A phenylalanine sits on a helix of a sterol carrier protein from Bacillaceae, with a methionine right beside it. That protein is our target, and this ring is the only aromatic side chain in a site that also includes leucines, a lysine and a loop bearing an aspartate. Our binder is a nanobody. Every structure and every effect on binding here is a model's prediction, plausible perhaps, but never measured.

Here is the target: MSIHEKLTRLVEAMNSNPTHLSSLNAFYGFEIKDQEENYSVKFEQNRVELLEELIENTDCTLRLKGKHLEELIDGTLNATSAFMMGKIKVDGDLTLALKLQNILKEYRQ

And here is the starting nanobody: QVQLQESGGGLVQPGGSLRLSCAASGSTFGIILVGWYRQPPGKQREWVATILFNGVTNYADSVKGRFAISRDNAKNTVYLQMNDLKPEDTAVYYCNAYTPRSDSWGQGTQVTVSS

The two are predicted to dock like this:
Amino acid sequence: MSIHEKLTRLVEAMNSNPTHLSSLNAFYGFEIKDQEENYSVKFEQNRVELLEELIENTDCTLRLKGKHLEELIDGTLNATSAFMMGKIKVDGDLTLALKLQNILKEYRQ
Amino acid sequence: QVQLQESGGGLVQPGGSLRLSCAASGSTFGIILVGWYRQPPGKQREWVATILFNGVTNYADSVKGRFAISRDNAKNTVYLQMNDLKPEDTAVYYCNAYTPRSDSWGQGTQVTVSS
């Protein structure tokens, strides 16, 4: 399953049942270093929007390899440890990266 | 539960300096990181700087090079040294302590940069 497909399914699940979004209002960026892919995920007004580009006004941008993003989504990589080990570079509010991990747990298959 | 108290705000001229303090009490051993945020008049709260438990720091572009976040573990206190202050830095400043269970906010301290 591609990163795009994984993100699309995740965003669809969140919009179908926004109960676990906890009123998050934040714009996330994802720079997939080894696949020349960029994404933005906007949490706003209890809705989630996926964009296939890196927007300028992110609150938190994660720069990582595709395999590490998959591991974050699947729950096999801890965000704090990944940041400390350099697997993920974070521009912006690191607290939002940790909060995203908690939201991902609620939508994990 | 973690309780946070900010202090050190005040009125300062452009180009001046202030040091904010965020004193933590309660169950502080679970804090993973502490962040400073600010709410300018009529605007939404925005992130300023973060310090992790291991001392790693990060800054918003607007304050990089002017602000420095640090901590004193013996006092359970995080500091924000603000240098070269500008009118745009005028805001209520809040600290936030993040634990795996939740985060806690302080009450805020006003910083006003005005001629």

We number straight along each chain, without an antibody numbering scheme. At the outset, the binder's CDR2 lies against the target's F83 and M84, and its CDR1 meets L94 and T95. Binder framework residues Y37 and W47 cover the target loop at G92 and D93, while CDR3 reaches along the target helix from T95 to N102. Each mutant is made from the running best and compared with it.

## Mutant 1: N54Y

We begin in CDR2 with N54Y, which ranks worse. The asparagine only grazes the target's M84, whereas the tyrosine packs against it. Added packing might sound helpful, and the contacts don't explain the loss. We keep the asparagine.

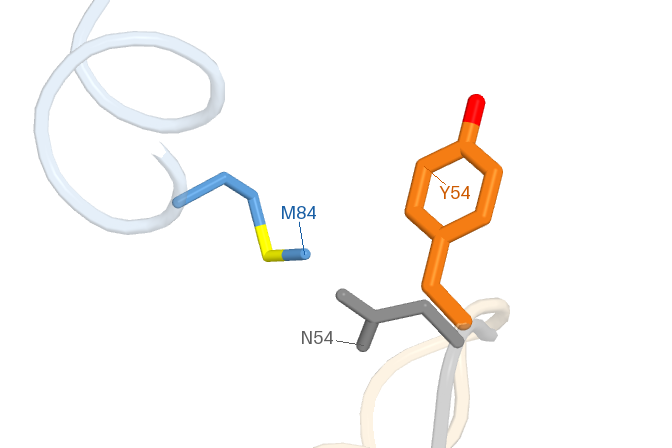
N54Y beside target M84, with the old side chain in gray, the new one in orange and the target in blue. In every panel, a dashed line is a polar contact in that particular model; the text counts only contacts that most of the models share.

## Mutant 2: Y98P

Over in CDR3, Y98P also ranks worse. The tyrosine lies across the target's T95, L98 and K99 and hydrogen bonds to N102. Proline still meets T95 and K99 but loses the other two partners, probably because its small ring has neither the reach nor a polar tip.

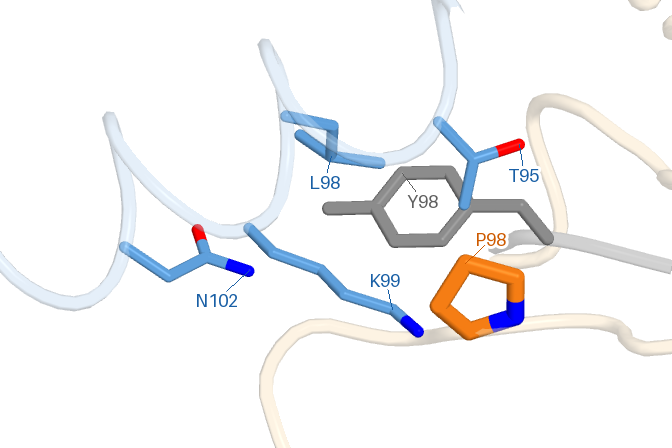
Y98P with target T95, L98, K99 and N102.

## Mutant 3: D103Y

Another CDR3 swap, D103Y, ranks far worse. The aspartate forms a salt bridge with the target's K99. Tyrosine replaces that with packing against target T95 and K99, and the binder's T50 picks up a contact with target L94. The extra packing seems a poor trade for the charge pair.

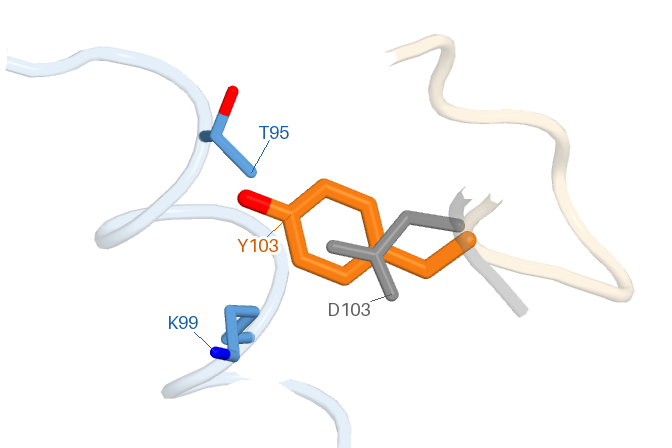
D103Y with target T95 and K99.

## Mutant 4: Y98W

With Y98W, the design ranks worse. Tryptophan covers the same target residues as tyrosine, T95, L98 and K99, but the hydrogen bond to N102 is gone. That suggests the tyrosine's hydroxyl matters as well as its ring.

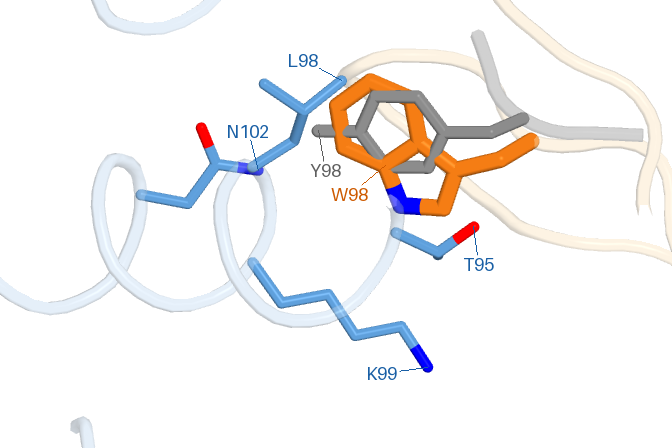
Y98W facing target T95, L98, K99 and N102.

## Mutant 5: L33F/L52Y

L33F/L52Y puts aromatic rings into CDR1 and CDR2, and it ranks far worse. The two binder leucines share the target's L94, with L33 also meeting target T95 and L52 meeting target F83. After the swaps, the model cannot place the nanobody with confidence. Crowding around L94 is plausible, though we can't assign the loss to either swap.

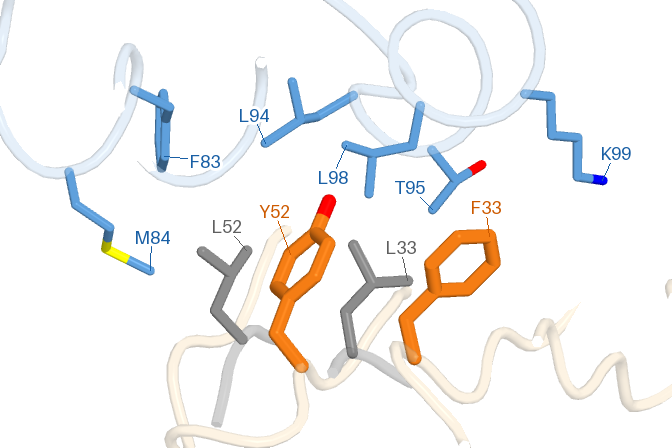
L33F/L52Y among target F83, M84, L94, T95, L98 and K99.

## Mutant 6: L33Y/P100I

The pair L33Y/P100I ranks far worse too. Beforehand, binder L33 rests on the target's L94 and T95, and P100, in CDR3, just brushes the target's N102. Afterwards there is no reliable pose to inspect. We might suspect the more closely packed position, 33, but removing a proline could also change the shape of CDR3.

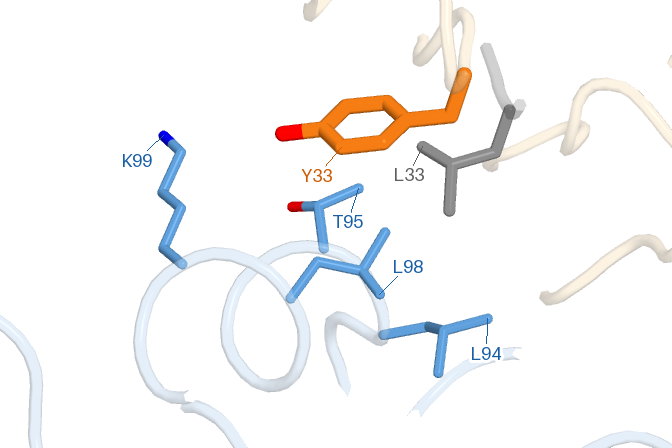
L33Y with target L94, T95, L98 and K99.

## Mutant 7: Y98R

Y98R ranks far worse than the running best. The nanobody adopts a different pose, in which the arginine lies against the target's F83 and L94, leaving the tyrosine's partners T95, L98, K99 and N102. A positive charge may be unwelcome so near the target's lysine, and once again the hydrogen bond to N102 is lost.

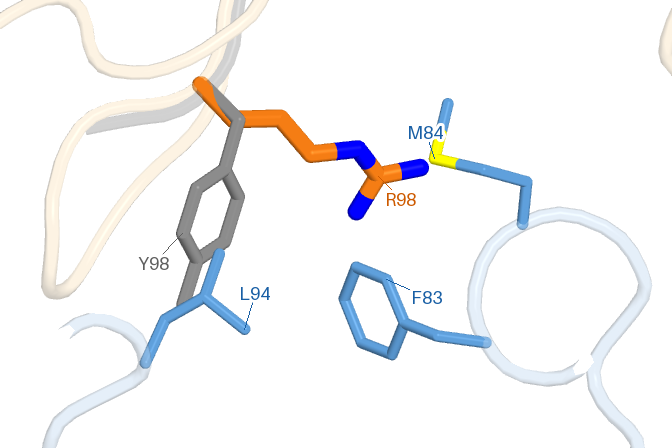
Y98R near target F83, M84 and L94, with the old binder laid onto the new pose.

## Mutant 8: D103I

Next comes D103I, and it ranks far worse. The salt bridge to target K99 disappears, and isoleucine hardly reaches either that lysine or T95. Nearby, binder Y37 gains a hydrogen bond to target T95, while binder Y98 stops packing against it. Two quite different uncharged side chains have now fared badly at 103, which points to the charge as the useful feature.

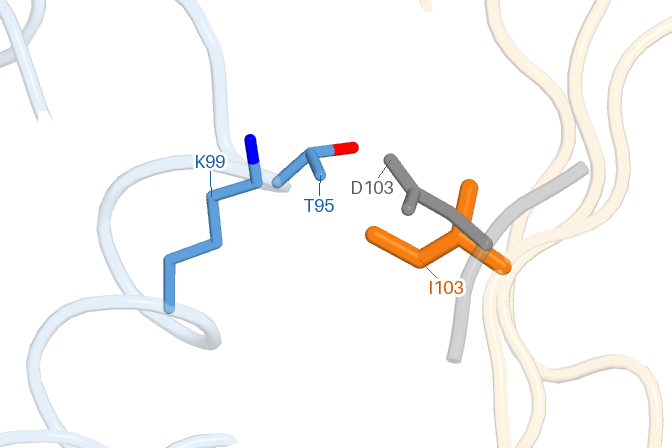
D103I beside target T95 and K99.

## Mutant 9: L33N

Back in CDR1, L33N ranks far worse. The leucine's packing against target L94 and T95 gives way to a complex too uncertain to read. Asparagine is close to leucine in size but polar, so this single swap suggests that the position needs a hydrophobic surface.

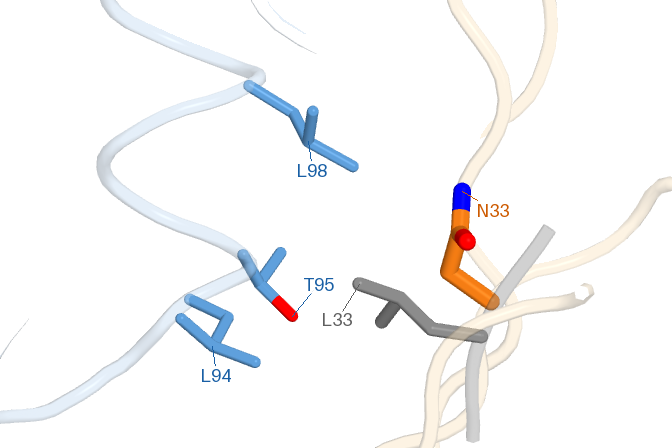
L33N with target L94, T95 and L98.

## Mutant 10: V56K/D103S

Together, the swaps V56K/D103S rank far worse. In the running best, V56 of CDR2 touches the target's F83, and D103 pairs with the target's K99. The mutant has no trustworthy pose. Losing the aspartate's charge would fit what we have seen, but the new lysine could contribute as well.

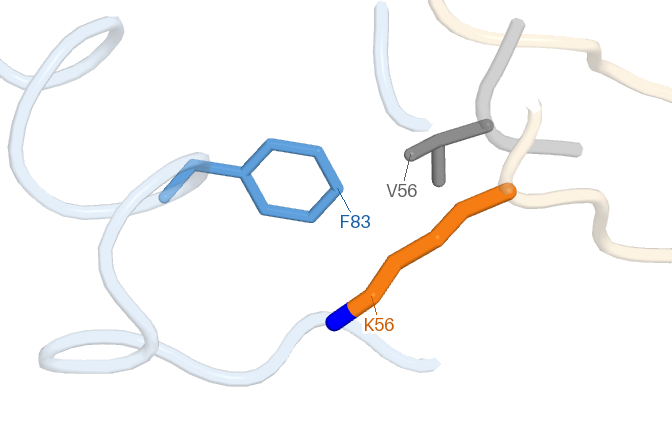
V56K next to target F83.

## Mutant 11: I32F/Y98Q

I32F/Y98Q likewise ranks far worse. Binder I32, in CDR1, only skims the target's T80 and L98, while Y98 spans the target helix out to N102. With both replaced, the model is unsure where the nanobody sits. The result agrees with the other swaps at 98, although we can't separate out the phenylalanine's effect.

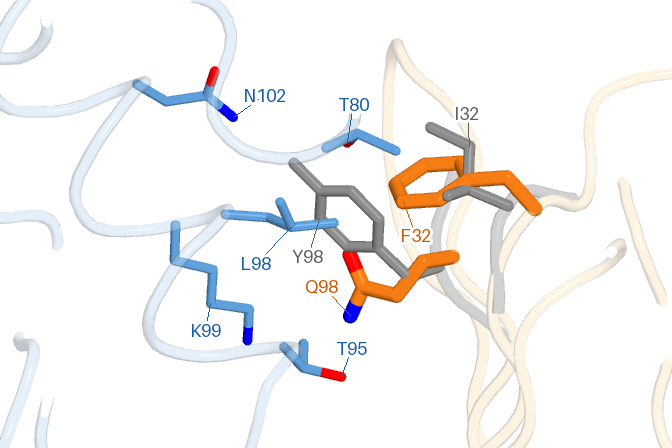
I32F/Y98Q laid onto the earlier design's pose, with target T80, T95, L98, K99 and N102.

## Mutant 12: T50I

The CDR2 swap T50I ranks far worse. Threonine makes only glancing contact with the target's D93 and L94, yet isoleucine leaves us without a dependable pose. Such light contacts don't explain the result; perhaps there is no room for a larger, nonpolar side chain.

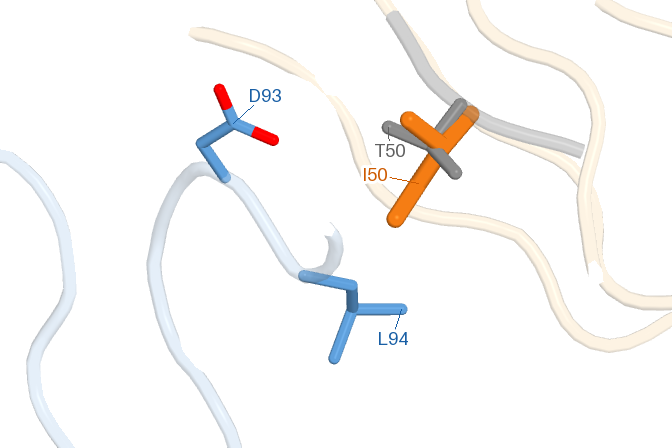
T50I beside target D93 and L94.

## Mutant 13: N58D

N58D, further along CDR2, ranks about the same. The asparagine hydrogen bonds to the backbone of target G92, whereas the aspartate bonds to target N78 in a different pose. So a similar rank can conceal a changed arrangement. The starting design remains the running best.

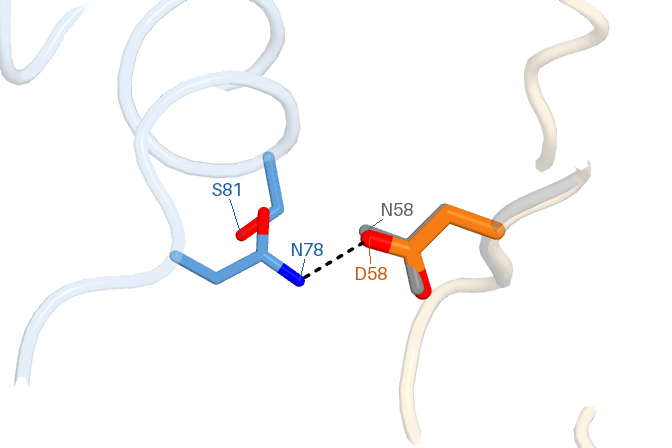
N58D near target N78 and S81, with the old binder laid onto the new pose.

## Mutant 14: V56M

V56M ranks better and becomes the running best. Both valine and methionine pack against the target's F83, while the binder's L52 loses its contact with target L94. The longer, flexible methionine may fit the aromatic ring more comfortably, but the contacts alone don't account for the gain.

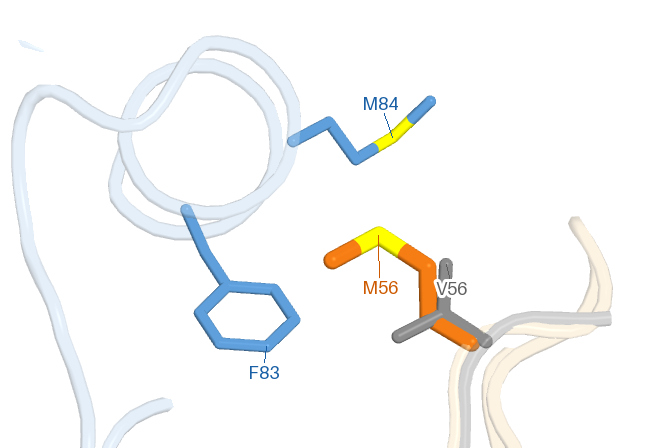
V56M with target F83 and M84.

## Mutant 15: N58V

Added on top of that, N58V ranks better, and we carry it forward. The hydrogen bond to the backbone of target G92 goes, and valine makes only faint contact with target F83. Meanwhile, binder L52 regains its packing against target L94. The asparagine's bond is apparently dispensable, and the benefit may come from how the neighbouring residues settle.

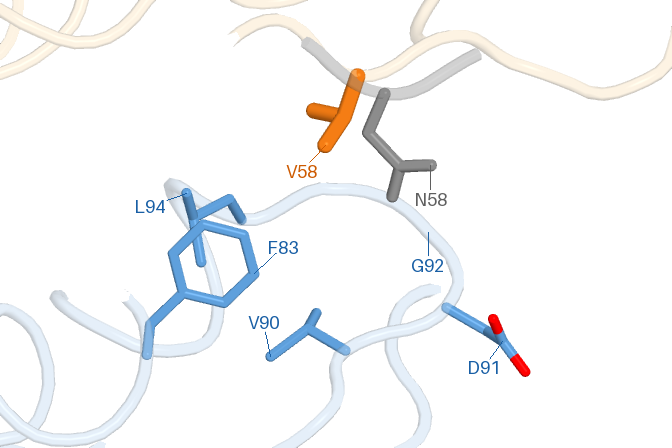
N58V among target F83, V90, D91, G92 and L94.

## Mutant 16: F53L

With F53L, also in CDR2, the design ranks far worse. Phenylalanine lies against the target's M84, but leucine holds no consistent contact with the target. Aromatic rings often pair well with methionine, and leucine is probably too short to do the same job here. We keep the phenylalanine.

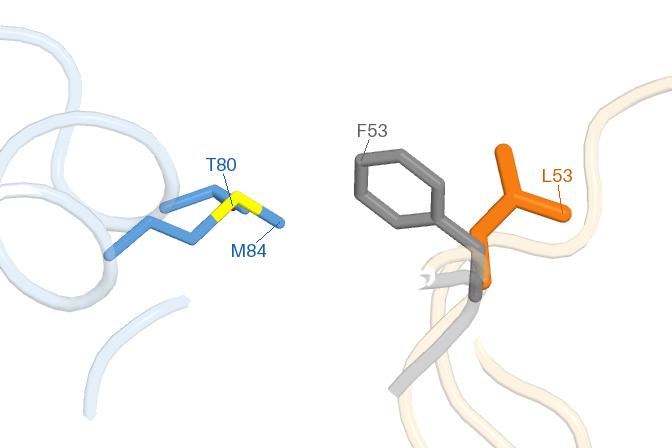
F53L with target T80 and M84.

## Mutant 17: V58H/S102G

V58H/S102G ranks better, so both swaps enter the running best. Where valine scarcely reaches the target's F83, histidine packs against it and also hydrogen bonds to the backbone of target V90 and G92. Binder L52 adds a contact with target M84. Position 102 of the binder, in CDR3, has no lasting target contact as either serine or glycine.

Histidine's flat ring and polar nitrogens seem well suited to a spot between an aromatic side chain and accessible backbone. Still, glycine could be changing how CDR3 bends, so the credit belongs to the pair.

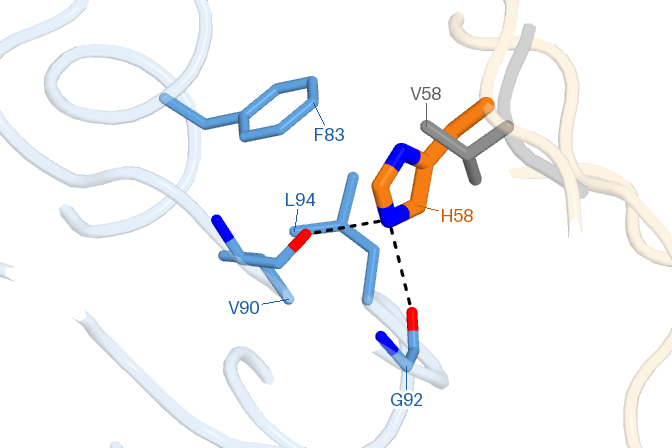
V58H with target F83, V90, G92 and L94.

## Mutant 18: P100S

P100S, in CDR3, leaves the rank essentially unchanged. Proline and serine each just brush the target's N102, which suggests that neither contributes much to the interface. The running best keeps its proline.

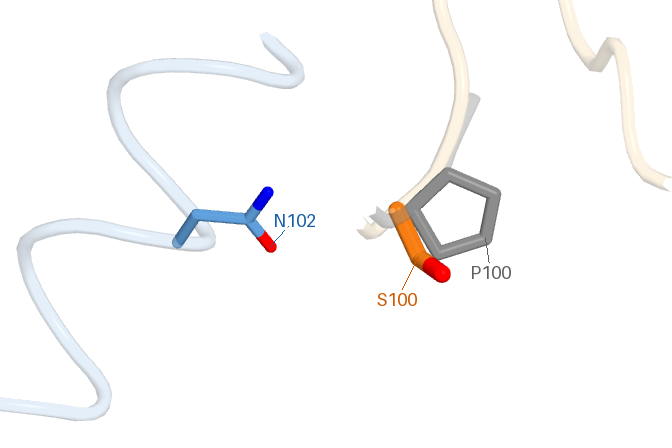
P100S beside target N102.

## What this target wants

The best design overall is mutant 17, which carries V56M/N58H/S102G relative to the start. It ranks far better than the starting nanobody, and its interface is predicted with confidence.

Here is its sequence: QVQLQESGGGLVQPGGSLRLSCAASGSTFGIILVGWYRQPPGKQREWVATILFNGMTHYADSVKGRFAISRDNAKNTVYLQMNDLKPEDTAVYYCNAYTPRGDSWGQGTQVTVSS

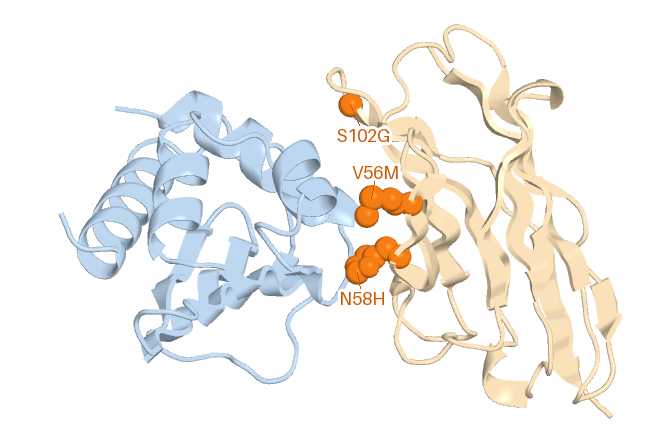
The whole final complex, with the target in pale blue, the binder in pale orange and the side chains that differ from the start as orange spheres.

So let's return to the target's phenylalanine. Around F83 and M84, the predictions favor a largely hydrophobic CDR2, with leucine at binder position 52, an aromatic ring at 53 and methionine at 56. Binder N54 also packs against M84 in the final complex. At 58 they favor histidine, tested only alongside glycine at 102, which joins packing on target F83 to hydrogen bonds with the backbone of V90 and G92.

In the middle of the site, the predictions favor binder L33 against the target's L94, T95 and L98. Framework residues Y37 and W47 cover the target's G92 and D93 loop, though no swap tests them. In CDR3, the preference is for tyrosine at 98, lying along the target helix and bonding to N102, and for a negative charge at 103, opposite the target's K99.

The predictions argue against replacing those two CDR3 residues, making binder position 33 polar, trading the ring at 53 for leucine, or adding bulk with isoleucine at 50 or tyrosine at 54. Aromatic rings at 33 and 52 look risky too, though we see them only in double mutants. For better predicted binding, keep the salt bridge, the tyrosine and the central leucines, and refine the fit around the target's F83.